The binder covers a mostly helical surface of an AAA family ATPase from Alteromonas, where hydrophobic side chains lie among arginines and lysines next to a strand. The binder is an 81-residue minibinder. All structures and binding outcomes here are computed predictions, not assay measurements.

Target sequence: MTKRITVLVGPPCSGKSSYLKDFESDFVISSDRIVEILCRQHMLEYHEYFLLPKLHKIRIAHDKIFYKLVQHSKRFQHIVWDLTNLTQESRARIFVHYPGASFTAIQFDTPCGKNEVLKRELLQRNLERSRAQGKYIEESIIKSMVDKYERVNEDEGFSEILKLKVINIANK

Starting binder sequence: QDENQIKVDISKEELKKGSKKTLKKIKKQIKKKLKERKDGKEYYSDSPDGLIIFNIEGNSYLLYGNAVFNLDDDDTDPVID

Predicted complex (target, then binder):
């Protein structure tokens, strides 16, 4: 039985959540949902989570929960990895969990050239999302994520790569 | 114990049985206690991406969809699946 793994690739505010609303799958692993519940448990604002050092107890709790969800996912046929997955190294770790599976990358806002246009677009979307949902991310963190954003390459091991661009309908 | 965790009144022995009836009891108690908080936060739903951390007899558990995980040990198998 061949599993299907859908790997979302893109920085925050690239449209991953909107894409998933109508996407059929059996199990979704969402790092952002784990962050939200840990923030509520520890009385943190969403943006404060991303300022925590990597060895902070809350970051470690996130990783432990995430690992449990990864192991549990292996009983399903179509799994979605809903996180940024920005680097080839981070994407390669996914393949190790599902030997023999079929992997599809859905790449949002494919980086092109100097990426300054993408940075500006994501910073604007971040402000809009903060006003609508309260989910703000520090500007320097978004810029760093765009700088780290590596295109998905055909030699990485994906059987299919879809490239999507979210079109913002800005009322100004 | 974390004061923000929802406390569920189910014995650890009943939890180990892992029945669908036990899952329904857990969900019912969680929904009731969230309603009693009246804090306006919505951090649990029956959707596949809904999750919440709750407490049984001093131990922390994660509810995700229809699965319940023990957060206080390294076992990756759910206690309810």

Target residues are labelled as such, and all others are the binder's. L51 and I53, on the first strand, rest against target I37, while Y64 and F69 share target L69. The C-terminal loop runs past target K68 and ends in a salt bridge to target R75. Each mutant is compared with the parent sequence, the best design up to that point.

The first mutant changes D to Y at position 2 and L to F at position 71, both in loops. D2 grazes target Q41, and L71 lies against target I65 and K68. Were the binder to take on both, the predicted result would be no change in binding. Y2 finds no steady partner and F71 keeps only target I65, so the side-chain contact with target K68 seems dispensable.

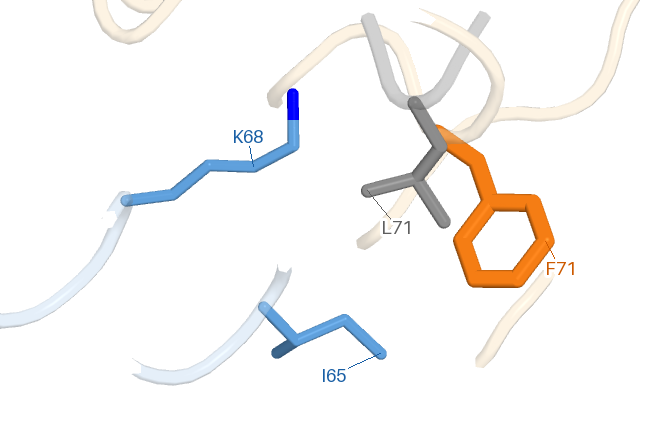
L to F at position 71 beside target I65 and K68, with the old side chain gray, the new one orange and target residues blue. The close-ups each come from a single predicted structure, whose polar contacts are dashed; the text counts only contacts that most of the models share.

The next mutant pairs I to T at position 53 with D to E at position 81. I53 contacts target I37 and Q41, and D81 pairs with target R75. Carrying both, the binder is predicted to be weaker than the parent sequence. E81 keeps the salt bridge, but T53 loses target Q41 and L71 loses target K68. A polar group beside target I37 may be the cost, although the mutations are not separated.

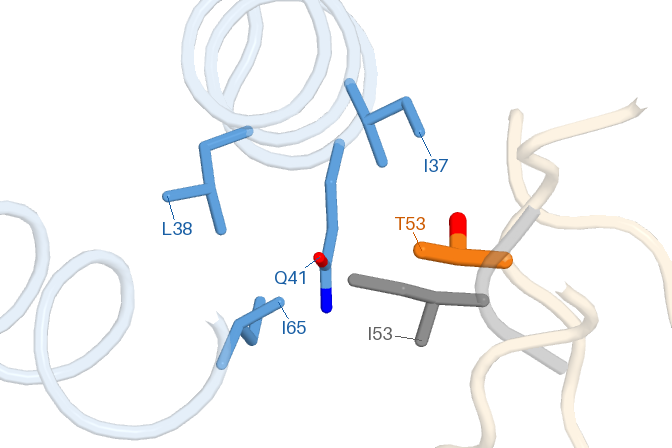
I to T at position 53, with target I37, L38, Q41 and I65.

I to D at position 53 replaces the same contact with target I37 and Q41, this time alone. Introduced into this binder, it is a predicted setback for binding. D53 reaches both residues and hydrogen bonds to target Q41, which probably fails to repay the cost of stripping water from a carboxylate among hydrophobic side chains.

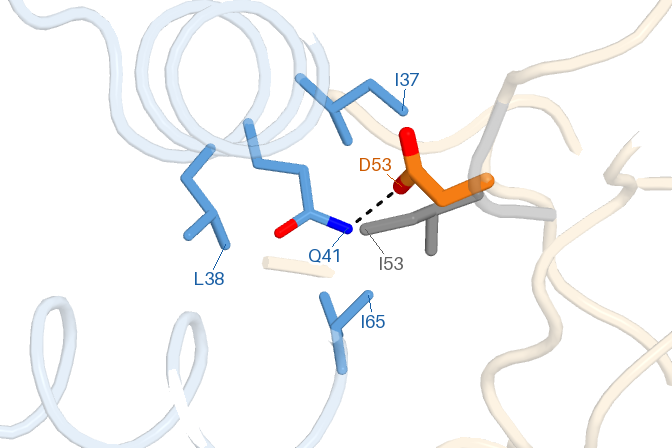
I to D at position 53, with target I37, L38, Q41 and I65.

Y to D at position 43, in the third helix, replaces a ring lying against target I37 and R40. In the model, this variant binds the target about as well. D43 makes no lasting contact, but neighbouring Y44 now meets target R40 and may compensate.

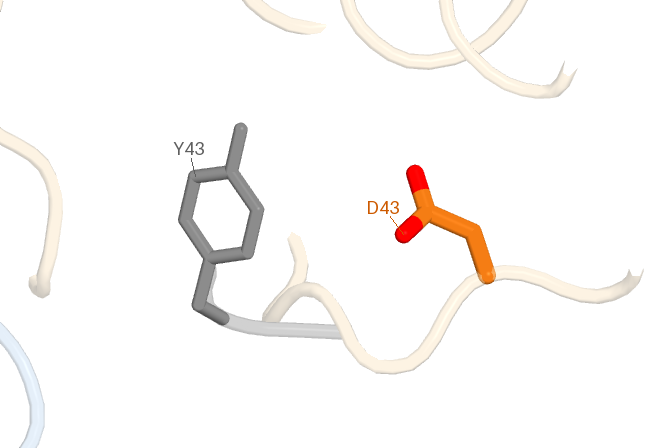
Y to D at position 43, with the old binder laid onto the new pose.

I to A at position 53 comes with D to L at position 75. I53 touches target I37 and Q41, and loop residue D75 hydrogen bonds through its backbone to target K68. The pair is expected to leave the binder just as able to bind. L75 keeps that bond, while A53 only brushes its neighbours. Position 53 may tolerate lost bulk better than added polarity, though L75 could mask a cost.

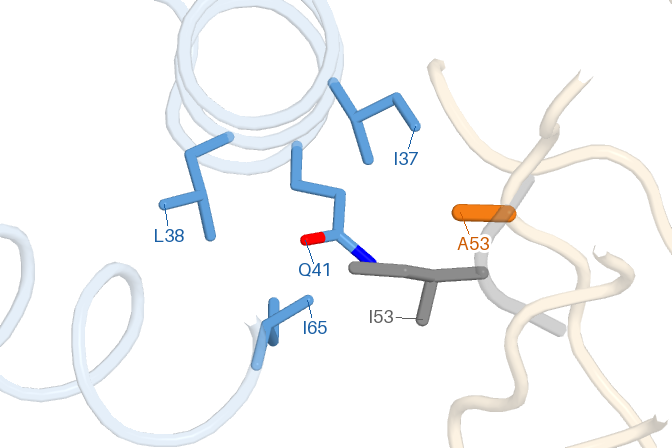
I to A at position 53, with target I37, L38, Q41 and I65.

Another mutant combines D to A at position 49 with L to Y at position 62. The loop backbone at D49 bonds to target R33, and L62, on the second strand, lightly touches target I65 and L69. Were the binder to adopt both, the predicted result would be a large loss of binding. A49 loses the bond, and Y62 presses against target I65, K68 and L69. Crowding by the larger ring, or removal of an acid near target R33, could be responsible.

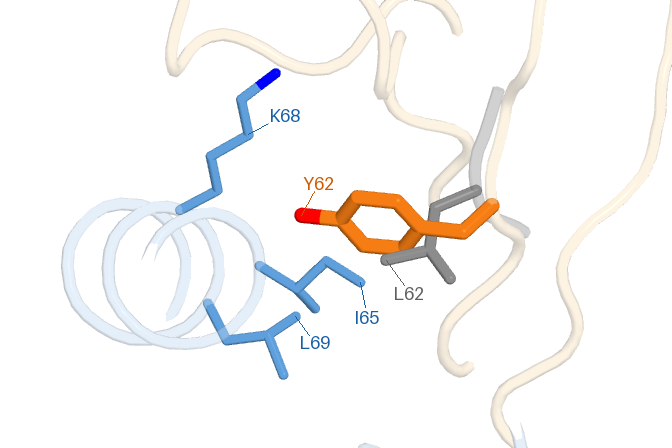
L to Y at position 62, with target I65, K68 and L69.

D to Y at position 2 and Q to S at position 5 alter N-terminal loop residues that only graze target Q41. Carrying both, the binder is predicted to be stronger, and this mutant becomes the parent sequence. Y2 lies against target L38 and Q41, S5 hydrogen bonds to target Q41, and S47 gains a bond to target R33. Because Y2 brought no gain alongside F71, S5 or the combination may be what settles this loop.

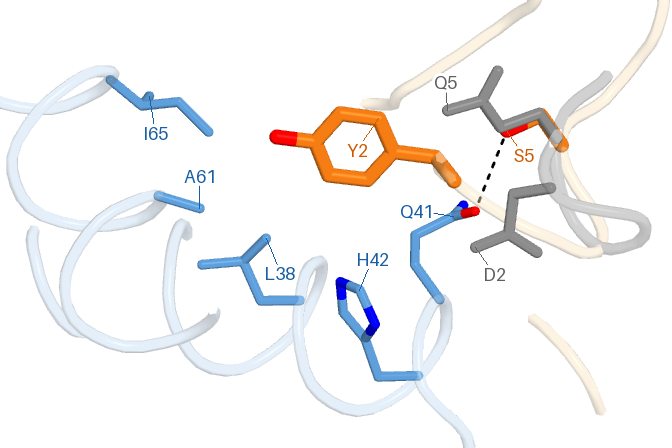
D to Y at position 2 and Q to S at position 5, with target L38, Q41 and H42.

L to M at position 51 changes a strand residue that contacts target R33 and I37. Introduced into this binder, it is a predicted improvement and is carried forward. M51 keeps both contacts and adds target I34, although S47 loses its bond to target R33. The longer, unbranched side chain probably fits further into this hydrophobic patch.

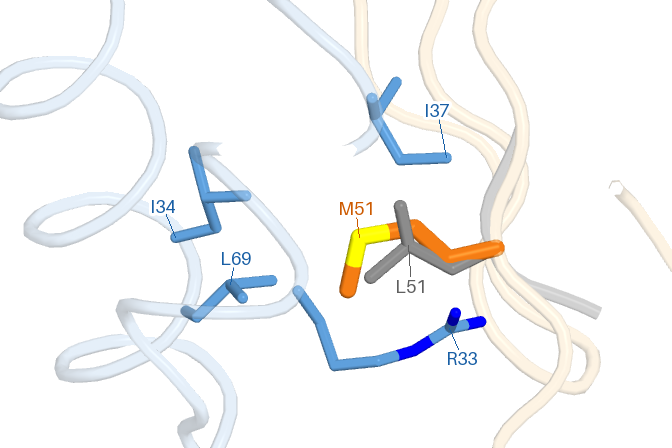
L to M at position 51, with target R33, I34, I37 and L69.

E to K at position 36 reverses a charge in the second helix that has no stable contact with the target. The variant is computed to bind about as well as the parent sequence. K36 also stays clear of the target, which likely explains the tolerance, and a new contact between P78 and target H72 brings no evident benefit.

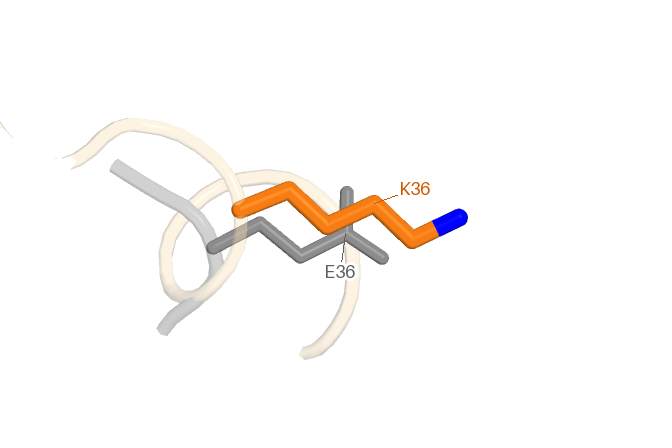
E to K at position 36 of the binder.

Y to F at position 43 and D to N at position 81 alter the partners of target R40 and R75, respectively. Together they are expected to leave the binder just as able to bind. F43 still meets target R40, while N81 gives up the salt bridge and only skims target H72 and R75. That terminal charge pair apparently contributes little.

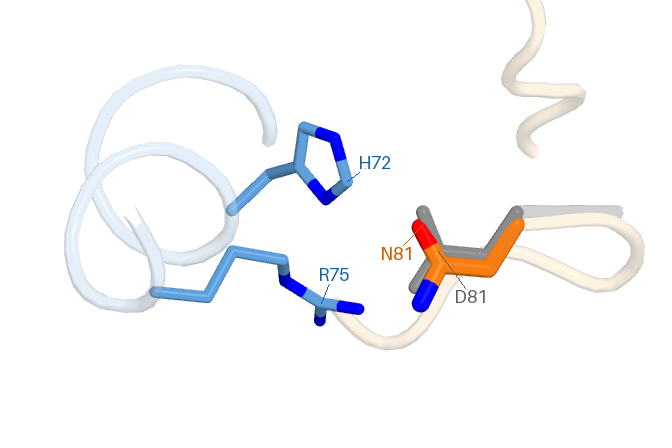
D to N at position 81, with target H72 and R75.

T to W at position 76 and P to T at position 78 both fall in the C-terminal loop. T76 sits against target Y67, K68 and Q71, and P78 brushes target H72 and R75. Were the binder to take on both, the modelled result would be a loss of binding. W76 keeps the same partners, T78 meets target H72 and D74 pairs with target K64, while L71 loses target K68. These contacts do not explain the loss, though tryptophan's bulk or the removal of a rigid proline might.

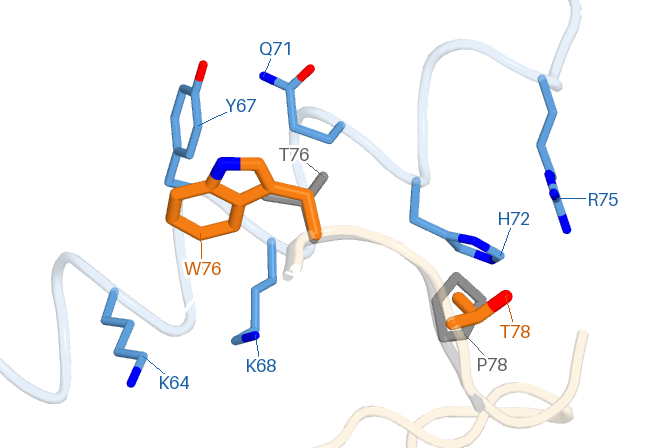
T to W at position 76 and P to T at position 78, with target Y67, K68, Q71 and H72.

Y to F at position 43, now alone, removes the hydroxyl from the ring beside target R40. Carrying it, the binder is predicted to be no different from the parent sequence. F43 holds no steady contact here, suggesting that this position is peripheral.

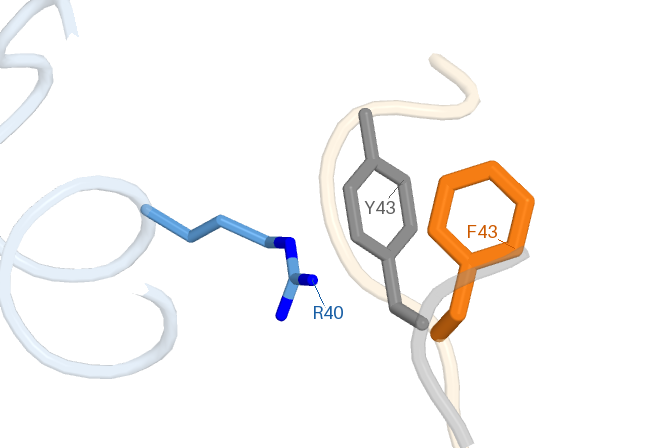
Y to F at position 43, with target R40.

Y to F at position 43 is next joined by N to D at position 70, on the third strand. Y43 touches target R40, and the N70 backbone bonds to target K68. Introduced together, they are a neutral change for predicted binding. Both contacts persist, as suits a retained ring and a main-chain bond, while D73 loses its salt bridge to target K68 without apparent cost.

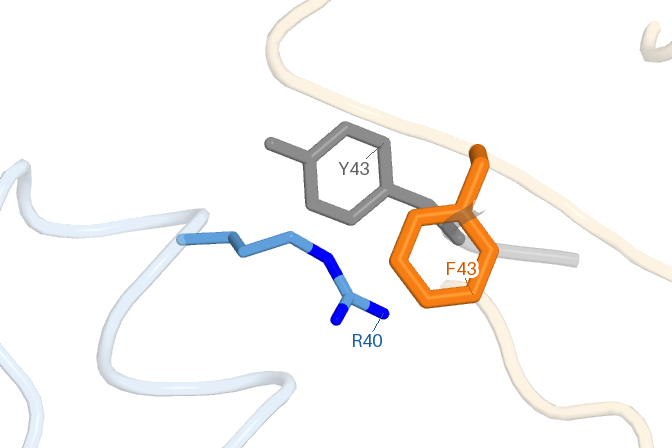
Y to F at position 43, beside target R40.

G to S at position 50 adds a side chain at a loop site with no regular target contact. The variant binds about as well in the model. S50 just reaches target R33, probably too lightly to matter.

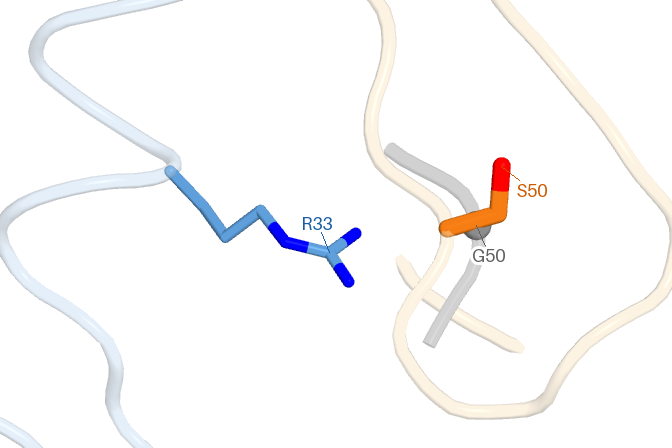
G to S at position 50, with target R33.

G to L at position 40 accompanies D to N at position 81. G40, in the third helix, has no steady partner, and D81 pairs with target R75. The mutations are expected to leave the binder equally able to bind. L40 meets target R40 and Y43 gains target E36 and I37, while N81 again forfeits the salt bridge. These changes may be small or may offset each other.

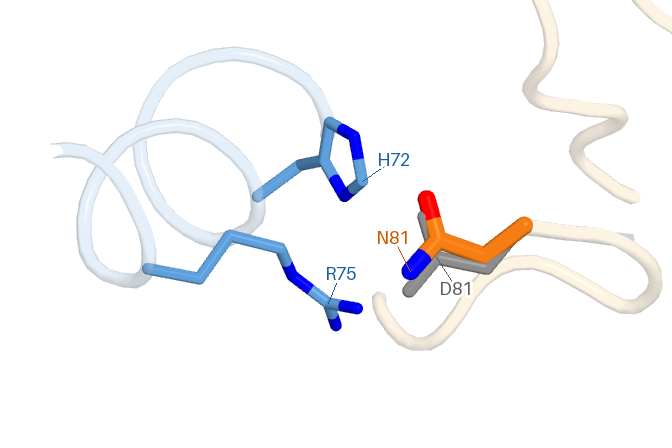
D to N at position 81, beside target H72 and R75.

D to E at position 77 lengthens a loop residue that makes no lasting target contact. Were the binder to take it on, the computed result would be no change in binding. E77 forms a salt bridge with target R75, and E3 gains a backbone bond to target Q41. Water may weaken the new pair, and binder R37 moving close to target R40 may add repulsion.

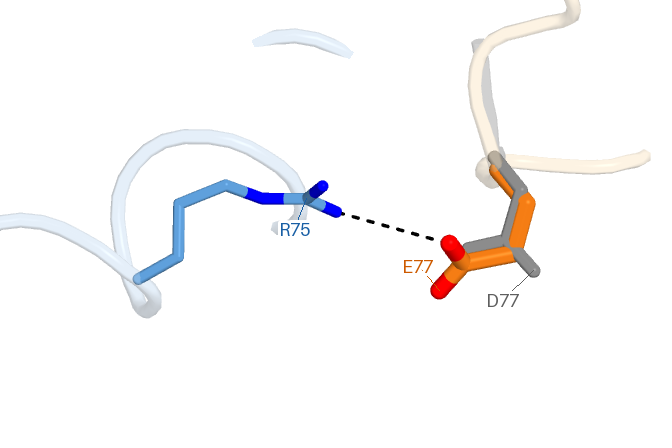
D to E at position 77, with target R75.

Y to H at position 2 is combined with N to F at position 4. In the current parent sequence, Y2 rests on target M43 and N4 grazes target R40 and Q41. Carrying both mutations, the binder is predicted to bind much as before. H2 only skims target H42 and M43, while F4 and Y43 gain backbone bonds to target Q41 and R40, respectively, possibly balancing the looser contact.

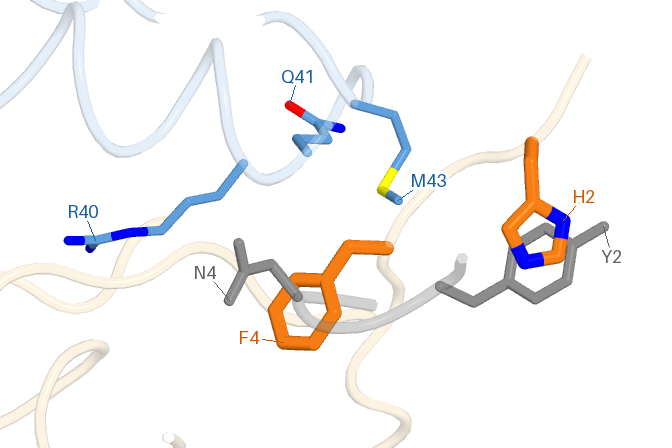
Y to H at position 2 and N to F at position 4, with target R40, Q41 and M43.

The best design overall carries D to Y at position 2, Q to S at position 5 and L to M at position 51. It is predicted to bind far better than the starting binder, and its interface is modelled with confidence.

Final binder sequence: QYENSIKVDISKEELKKGSKKTLKKIKKQIKKKLKERKDGKEYYSDSPDGMIIFNIEGNSYLLYGNAVFNLDDDDTDPVID

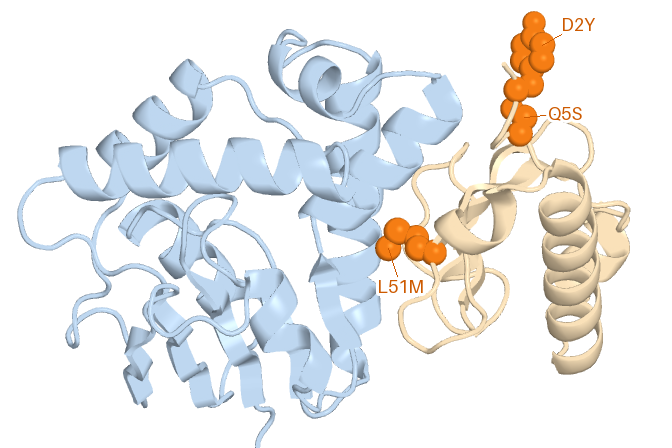
The final complex, with the target pale blue, the binder pale orange and the side chains that differ from the start as orange spheres.

Against this target, the predictions favor nonpolar side chains on the binder's first strand: methionine at position 51, reaching target R33, I34 and I37, and isoleucine at position 53, where alanine also appears tolerable. They favor Y2 and S5 as a pair, although the contacts of that loop shift between models. The remaining interface rests on aromatic Y64 and F69 around target L69, neither tested by mutation, a hydrophobic residue at position 71 against target I65, and backbone bonds from position 49 to target R33 and from positions 70, 73 and 75 to target K68.

The predictions disfavor polar or charged residues at position 53, alanine at 49 combined with tyrosine at 62, and tryptophan at 76 combined with threonine at 78. They are largely indifferent to the side chains tried at position 43 and to salt bridges gained or lost at target R75, so an added contact alone is a poor guide to better predicted binding.